Side-chain preferences of a nanobody against ribosomal protein uS10

A methionine, long, flexible and nonpolar, sits between a leucine and an arginine on a helix near the C-terminus of the target, bacterial small ribosomal subunit protein uS10. The nanobody variants below are modelled against this protein. Every structure and every change in binding described here is a prediction, and none has been measured.

Target sequence: MAKQKIRIRLKAYDHKILDQSAEKIVDTAKRSGANVSGPIPLPTEKAVYTILRAVHKYKDSREQFEMRTHKRLIDILNPTPQTVDALMRLDLPSGVDIEIKL

Starting nanobody: EVQLVESGGGLVQPGGSLRLSCAASGFIFFFAWMSWVRQAPGKGLEWIGRITSNGSADYNPSLQSLVTISRDNSKNTLYLQMNSLRAEDTATYYCAREKYIRRHELDYWGQGTTVTVSS

Modelled complex:
């Protein structure tokens, strides 16, 4: 039987909820009997936005802010339907974007 | 590519029964949570129920006594059994796949099969 792998990529602007979500996924998969690799931090993506405002006298007429997308990779090895069922029942915050490859 | 193809719709008399099928391809059906949804003419979408990867089913409470969802993983097929059909059950019936780890978000839909309940 060929080995099955579930690859999960998590993305969020808030690294705190990202790491909490990664921990929940890892713990849940381990309890279901699957082997887990990760969470592995992936390179952070950065986007810089410029807003033209005159809101505060001590600031330039422009304002910049940056949005950082934090990323984690989790591989679940030899998952079972019970593993998938347990992962599906997790309640993860909407601020975490989840990409899954089977 | 993910494909879901419903079949089994048609004309049925009130009080009758009908089993709808949904043939799935392009993904590992065995791992998927699957839902049935219907839309009566001129109405919004109504969720009927889902079946998990373990074969457990959850139903819309208002429809629970009328429907049974099952799956045959060897045939990659999802089923909806409907009994004691009424005119108000006339609708287009869709199967849909739940997004992995984001239950209640349906990411792929079939084109639907139409059920008409009329004498």
């Amino acid at each position: 039987m060929a080995k099955q792998k579930i690859r999960i990529r998590l993305k969020a602007y808030d690294h705190k909820i990202l790491d909490q979500s990664a921990e929940k996924i890892v713990d849940t998969a381990k309890r279901s009997g699957a082997n887990v690799s990760g969470p592995i931090p992936l390179p952070t993506e950065k986007a810089v936005y410029t807003i033209l405002r005159a809101v505060h006298k001590y600031k330039d007429s422009r304002e910049q802010f940056e949005m950082r997308t934090h990323k984690r990779l989790i591989d679940i090895l030899n998952p079972t339907p019970q593993t998938v069922d347990a992962l599906m029942r997790l309640d993860l915050p909407s601020g975490v974007d989840i990409e899954i490859k089977l | 590519e993910v494909q879901l193809v419903e079949s089994g719709g048609g004309l049925v008399q009130p009080g009758g029964s009908l089993r709808l099928s949904c043939a799935a391809s392009g993904f590992i059906f065995f791992f998927a949570w699957m839902s049935w949804v219907r839309q009566a003419p001129g109405k919004g979408l109504e969720w009927i129920g889902r079946i998990t990867s373990n074969g457990s089913a959850d139903y819309n409470p208002s429809l629970q006594s009328l429907v049974t969802i099952s799956r045959d993983n060897s045939k990659n097929t999802l089923y909806l059994q409907m009994n004691s059909l009424r005119a108000e059950d006339t609708a287009t019936y869709y199967c849909a796949r739940e997004k992995y780890i984001r239950r209640h978000e349906l990411d792929y839909w079939g084109q639907g099969t139409t059920v008409t309940v009329s004498s």

Residues are numbered sequentially along each chain, not by an antibody scheme. All mutations are in the nanobody, and each trial is made on, and compared with, the best design so far.

Trial 1. The CDR1 mutation p.Phe31Glu is disfavored by the calculation. It exchanges an aromatic ring for a negative charge, but neither the starting design nor this variant can be placed reliably on the target, so no particular contact accounts for the result.

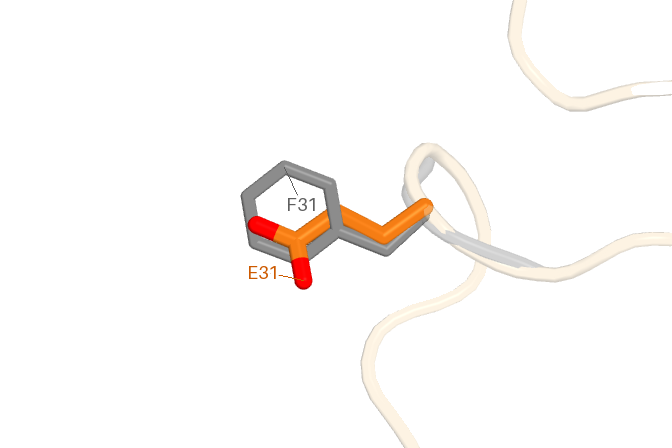
The site of p.Phe31Glu, with the old binder laid onto the new pose, the old side chain gray and the new one orange; target residues, blue in close-ups, are here too distant to be drawn. Here and below, any dashes link polar atoms that lie close in one sampled model; the text counts only contacts that most of the models share.

Trial 2. In CDR2, p.Ser53Arg is predicted to destabilize the complex. A long, charged side chain may be harder to accommodate than a small hydroxyl, although the binding mode is too uncertain to show this.

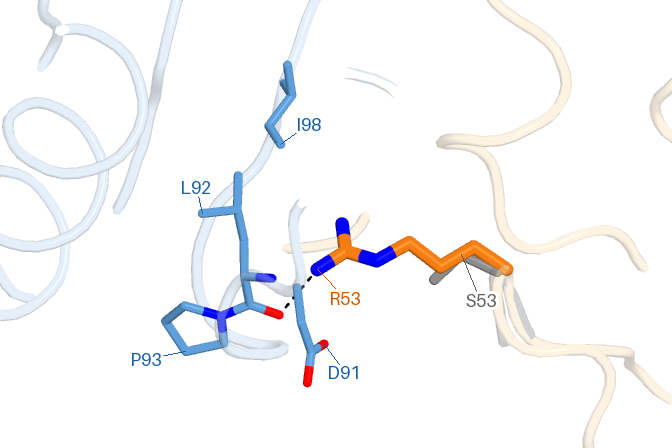
Mutation p.Ser53Arg, with the old binder laid onto the new pose, near target Asp91, Leu92, Pro93 and Ile98.

Trial 3. Shortening a CDR3 side chain with p.Ile101Ala is computed to be unfavorable. Alanine offers less nonpolar surface to bury, a plausible cause that cannot be checked without a dependable model of either complex.

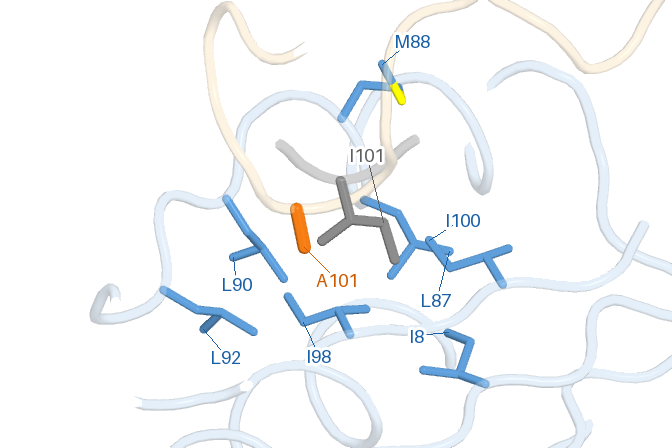
Mutation p.Ile101Ala among target Ile8, Leu87, Leu92, Ile98 and Ile100.

Trial 4. The calculation disfavors p.Trp33Leu + p.Ile101Leu. The pair removes a large ring from CDR1 and reshapes an aliphatic side chain in CDR3. With the two made together and the interface unresolved, this trial cannot apportion the loss.

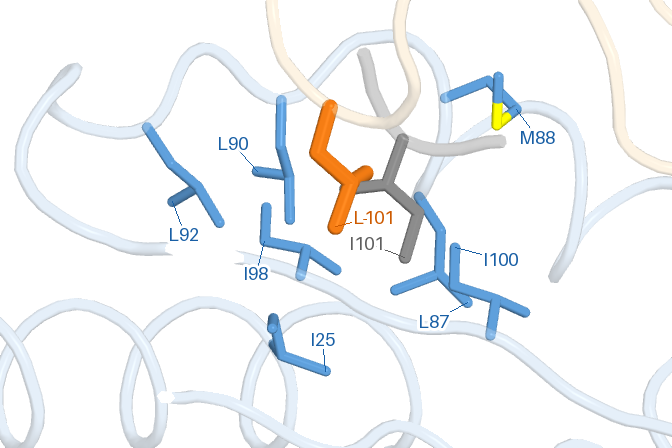
Mutation p.Ile101Leu with target Ile25, Leu87, Leu92, Ile98 and Ile100.

Trial 5. With p.Arg103Gly in CDR3, the complex is predicted to be destabilized. Glycine gives up both charge and side-chain hydrogen-bond donors and may loosen the loop, but the nanobody's position remains in doubt.

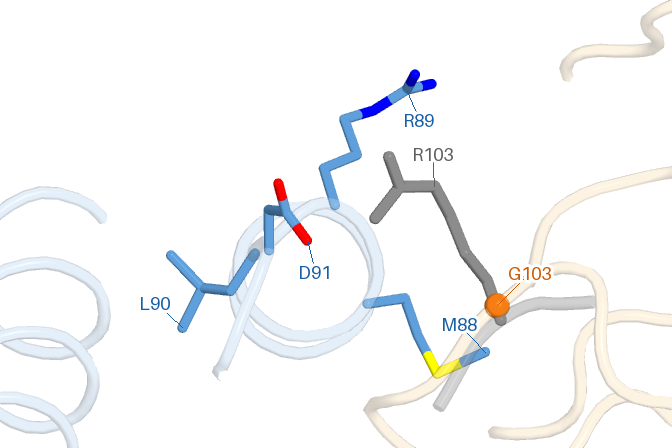
Mutation p.Arg103Gly beside target Met88, Arg89, Leu90 and Asp91.

Trial 6. The neighboring mutation p.Arg102Asn is computed to be unfavorable. Asparagine is polar but lacks the reach and charge of arginine; no trustworthy contacts indicate whether either matters. The starting design remains the best so far.

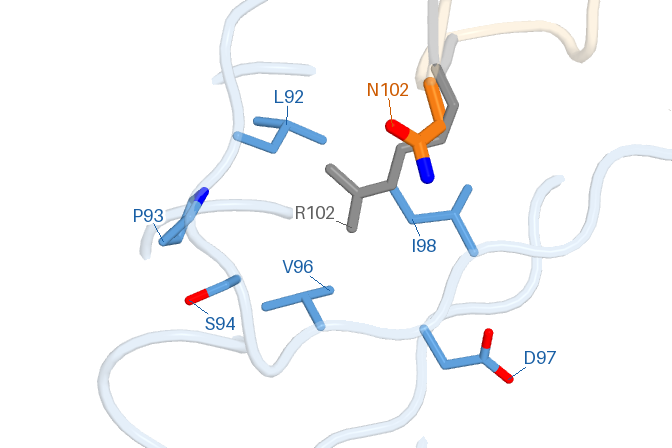
Mutation p.Arg102Asn near target Leu92, Pro93, Val96 and Ile98.

Trial 7. The CDR2 mutation p.Asn54Ser is predicted to stabilize the complex. The nanobody now takes a well-defined position, in which its Ser54 hydrogen-bonds to Asp85 on the target helix through both backbone and side chain. The shorter serine may let the loop approach this carboxylate, though there is no reliable asparagine geometry for comparison. The mutation is carried forward.

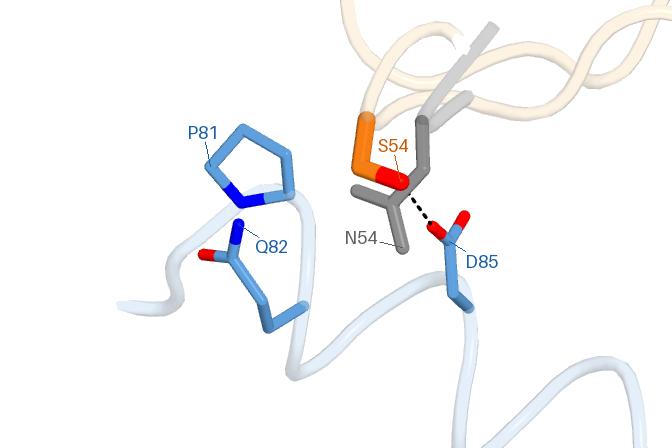
Mutation p.Asn54Ser with target Pro81, Gln82 and Asp85.

Trial 8. The combination p.Ser53Leu + p.Tyr100Leu is strongly disfavored by the calculation. Beforehand, nanobody Ser53 lies against target Pro81 and Val84 and bonds through its backbone to Asp85, while nanobody Tyr100 rests on Ile100 in a target strand. Afterwards the complex has no well-defined arrangement. Crowding at the helix, loss of the aromatic ring, or both could be responsible.

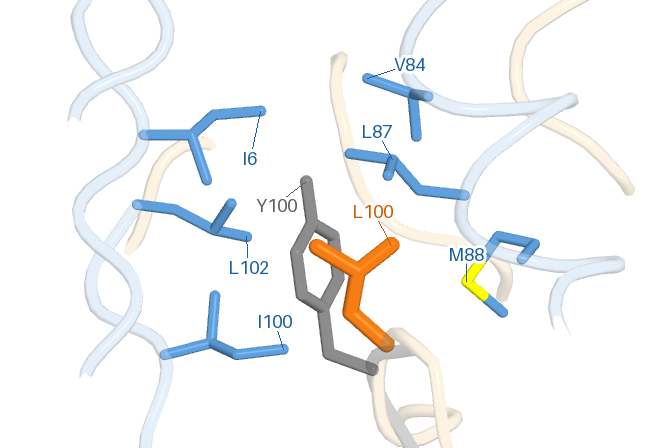
Mutation p.Tyr100Leu near target Val84, Met88, Ile100 and Leu102.

Trial 9. The calculation is essentially indifferent to p.Ser53Thr. Threonine keeps the serine's contacts, packs against target Asp85, and adds hydrogen bonds to that residue and to the backbone of target Pro81, which nanobody Phe31 now also touches. Nanobody Thr52, however, loses its hydrogen bond to Asp85, perhaps cancelling the gains. The best design so far keeps Ser53.

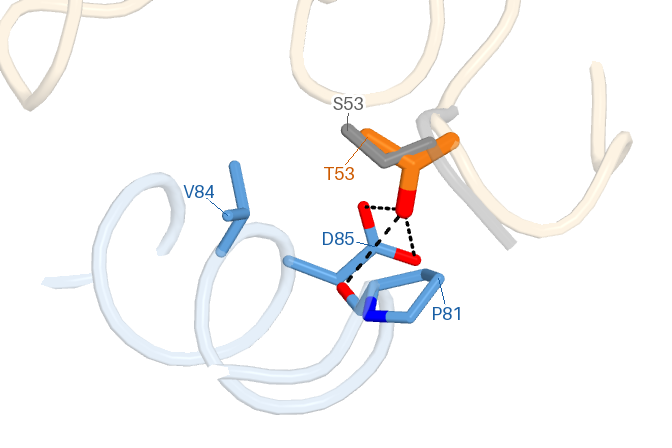
Mutation p.Ser53Thr beside target Pro81, Val84 and Asp85.

Trial 10. Exchanging one ring for another in p.Phe31His is computed to be unfavorable. Phenylalanine contacts target Gln4, Pro79, Val84 and Leu102; histidine keeps Pro79 and Leu102 and gains Ile6, but loses the others. Among further shifts, nanobody Ile101 leaves target Leu87, and nanobody Arg103 loses its salt bridge to target Asp91. A smaller, more polar ring seems to suit this largely nonpolar patch less well, with effects that extend to CDR3.

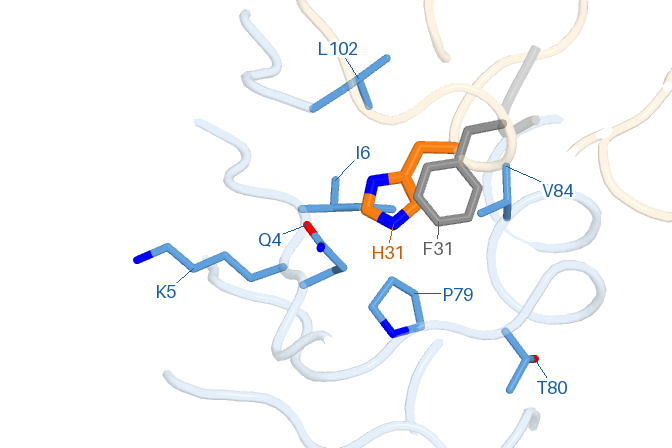
Mutation p.Phe31His among target Gln4, Ile6, Pro79, Val84 and Leu102.

Trial 11. In CDR3, p.Tyr100Lys is predicted to destabilize the complex. The tyrosine lies against target Ile100, whereas the lysine variant cannot be positioned with confidence. A flexible, charged chain is probably a poor substitute for a broad ring on this hydrophobic surface.

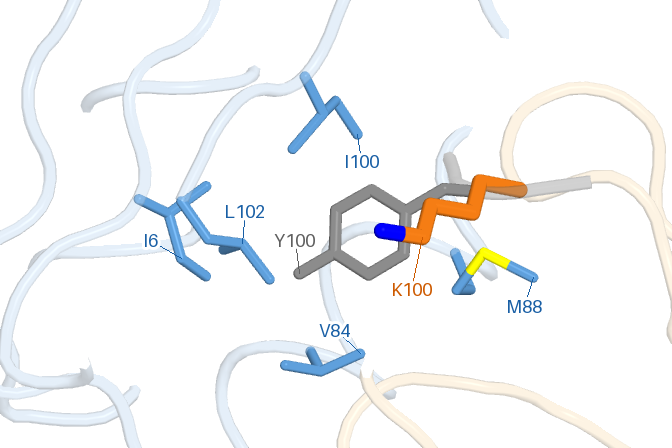
Mutation p.Tyr100Lys near target Ile6, Val84, Met88, Ile100 and Leu102.

Trial 12. The pair p.Phe30Ser + p.Ser53Thr is favored by the calculation. Nanobody Thr53 again adds hydrogen bonds to target Asp85 and the Pro81 backbone, while nanobody residue 30 only grazes Pro81 as either phenylalanine or serine. Elsewhere in the nanobody, Phe31 gains target Pro81, Ile28 moves from target Leu102 to Gln4, and Thr52 and the Ser54 backbone lose their bonds to target Asp85. Since threonine alone makes little difference in trial 9, Ser30 appears to contribute, by itself or in concert with it. Its contacts do not explain why, though removing a poorly buried ring may help. Both mutations are carried forward.

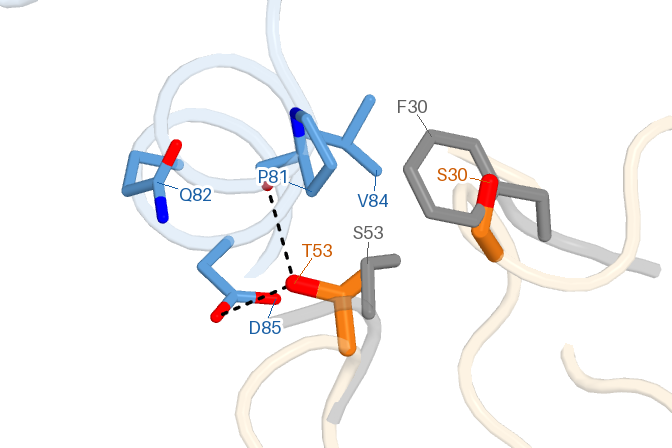
Mutations p.Phe30Ser + p.Ser53Thr with target Pro81, Gln82, Val84 and Asp85.

Trial 13. For p.Phe31Ile, the computed effect is highly unfavorable. Phenylalanine spans target Pro79, Thr80, Pro81, Val84 and Leu102, but isoleucine reaches only Val84 and Leu102, losing the stretch where the loop enters the helix. Together with the histidine result, this suggests that the patch needs a side chain both broad and nonpolar.

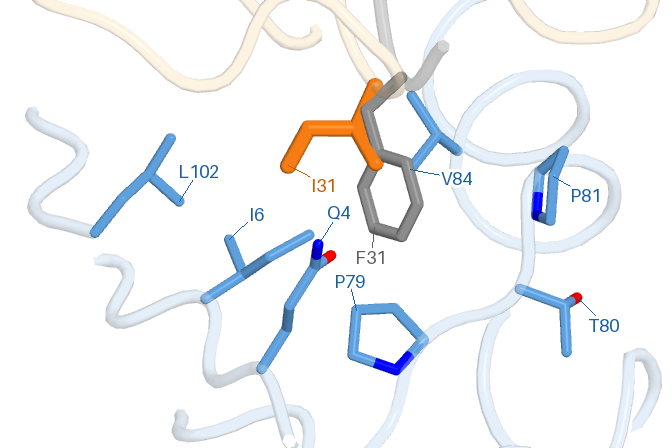
Mutation p.Phe31Ile among target Pro79, Thr80, Pro81, Val84 and Leu102.

Trial 14. Made alone, p.Ile101Leu is predicted to stabilize the complex. Both isomers contact target Leu87, Ile98 and Ile100, but leucine trades target Ile8 for Ile25 and Leu92. Branching one carbon farther from the backbone may give a better fit to this hydrophobic pocket. The result also points to p.Trp33Leu as the likely liability in trial 4, although the background there differs. Leu101 is carried forward.

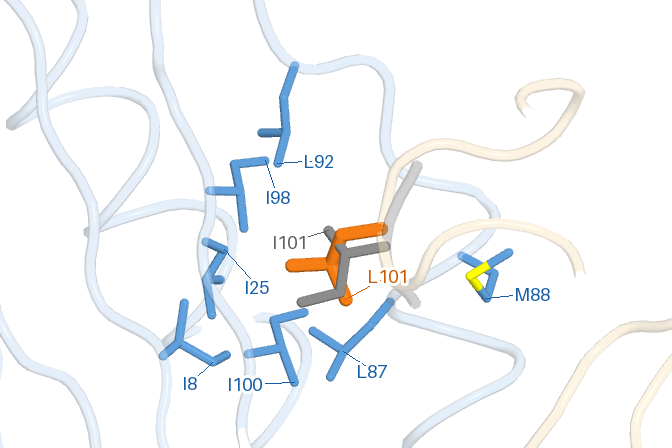
Mutation p.Ile101Leu among target Ile8, Ile25, Leu87, Leu92, Ile98 and Ile100.

Trial 15. The calculation disfavors p.Arg103His. Arginine hydrogen-bonds to the backbone of target Met88, Arg89 and Leu90, lies along Met88 and Arg89, and forms a salt bridge with Asp91. Histidine merely brushes Met88; being shorter and mostly uncharged, it presumably cannot engage the end of the helix in the same way. Nanobody Ser54 gains a bond to target Asp85 and nanobody Leu101 shifts from target Ile25 to Ile8, without making up the difference.

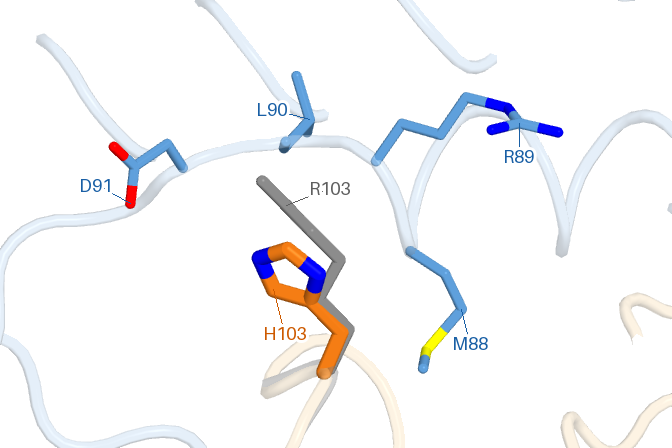
Mutation p.Arg103His beside target Met88, Arg89, Leu90 and Asp91.

Trial 16. The mutation p.Thr53Leu is predicted to destabilize the complex severely. Leucine still touches target Pro81 and Val84 and keeps the backbone bond to Asp85, but it has no hydroxyl to bond with Asp85 or the Pro81 backbone. Nanobody Phe31 also loses target Thr80 and Pro81, and nanobody Tyr100 exchanges target Leu102 for Met88. New bonds from nanobody Ser54 to target Asp85 do not compensate. The position seems to call for a small hydroxyl-bearing residue, consistent with trials 2, 8 and 9, and Thr53 is retained.

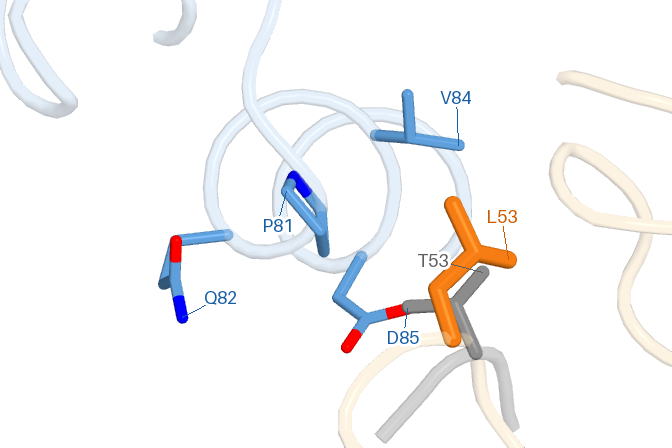
Mutation p.Thr53Leu with target Pro81, Gln82, Val84 and Asp85.

The best design overall is that of trial 14, carrying p.Phe30Ser + p.Ser53Thr + p.Asn54Ser + p.Ile101Leu. The calculation strongly favors it over the start, and its interface is modelled with confidence.

Final nanobody: EVQLVESGGGLVQPGGSLRLSCAASGFIFSFAWMSWVRQAPGKGLEWIGRITTSGSADYNPSLQSLVTISRDNSKNTLYLQMNSLRAEDTATYYCAREKYLRRHELDYWGQGTTVTVSS

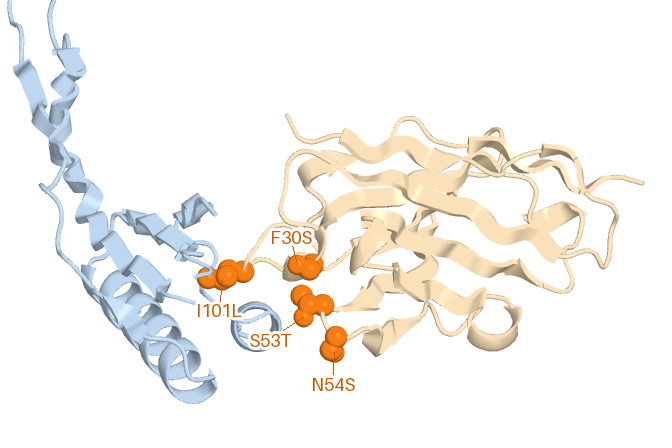
The whole final complex, with the target pale blue, the nanobody pale orange and the side chains that differ from the start as orange spheres.

Taken together, the predictions favor a binder that fits the nonpolar surface of uS10 closely and supplies hydrogen bonds along its edge. At nanobody position 31 they prefer phenylalanine, which covers the target from Pro79 to Pro81 and reaches Gln4, Val84 and Leu102. At position 100 they prefer tyrosine, against target Ile100 and Leu102, and at position 101 leucine, in the pocket lined by target Ile25, Leu87, Leu92, Ile98 and Ile100.

On the polar side, target Asp85 takes hydrogen bonds from nanobody Thr53 and Trp33. The latter also lies against target Met88 and Arg89, though it is never mutated alone. Arginine is favored at nanobody positions 102 and 103: the first bonds to the backbone of target Leu92, Pro93 and Val96, and the second engages the end of the helix and Asp91. Serine is preferred at nanobody position 54 and, alongside Thr53, at position 30, although neither is a main contact in the final model.

The predictions argue against bulky side chains at nanobody position 53, smaller or charged replacements for the rings at 31 and 100, and shortening of the side chains at 101 to 103. They also caution that an added hydrogen bond need not improve the modelled complex when a neighboring one is lost.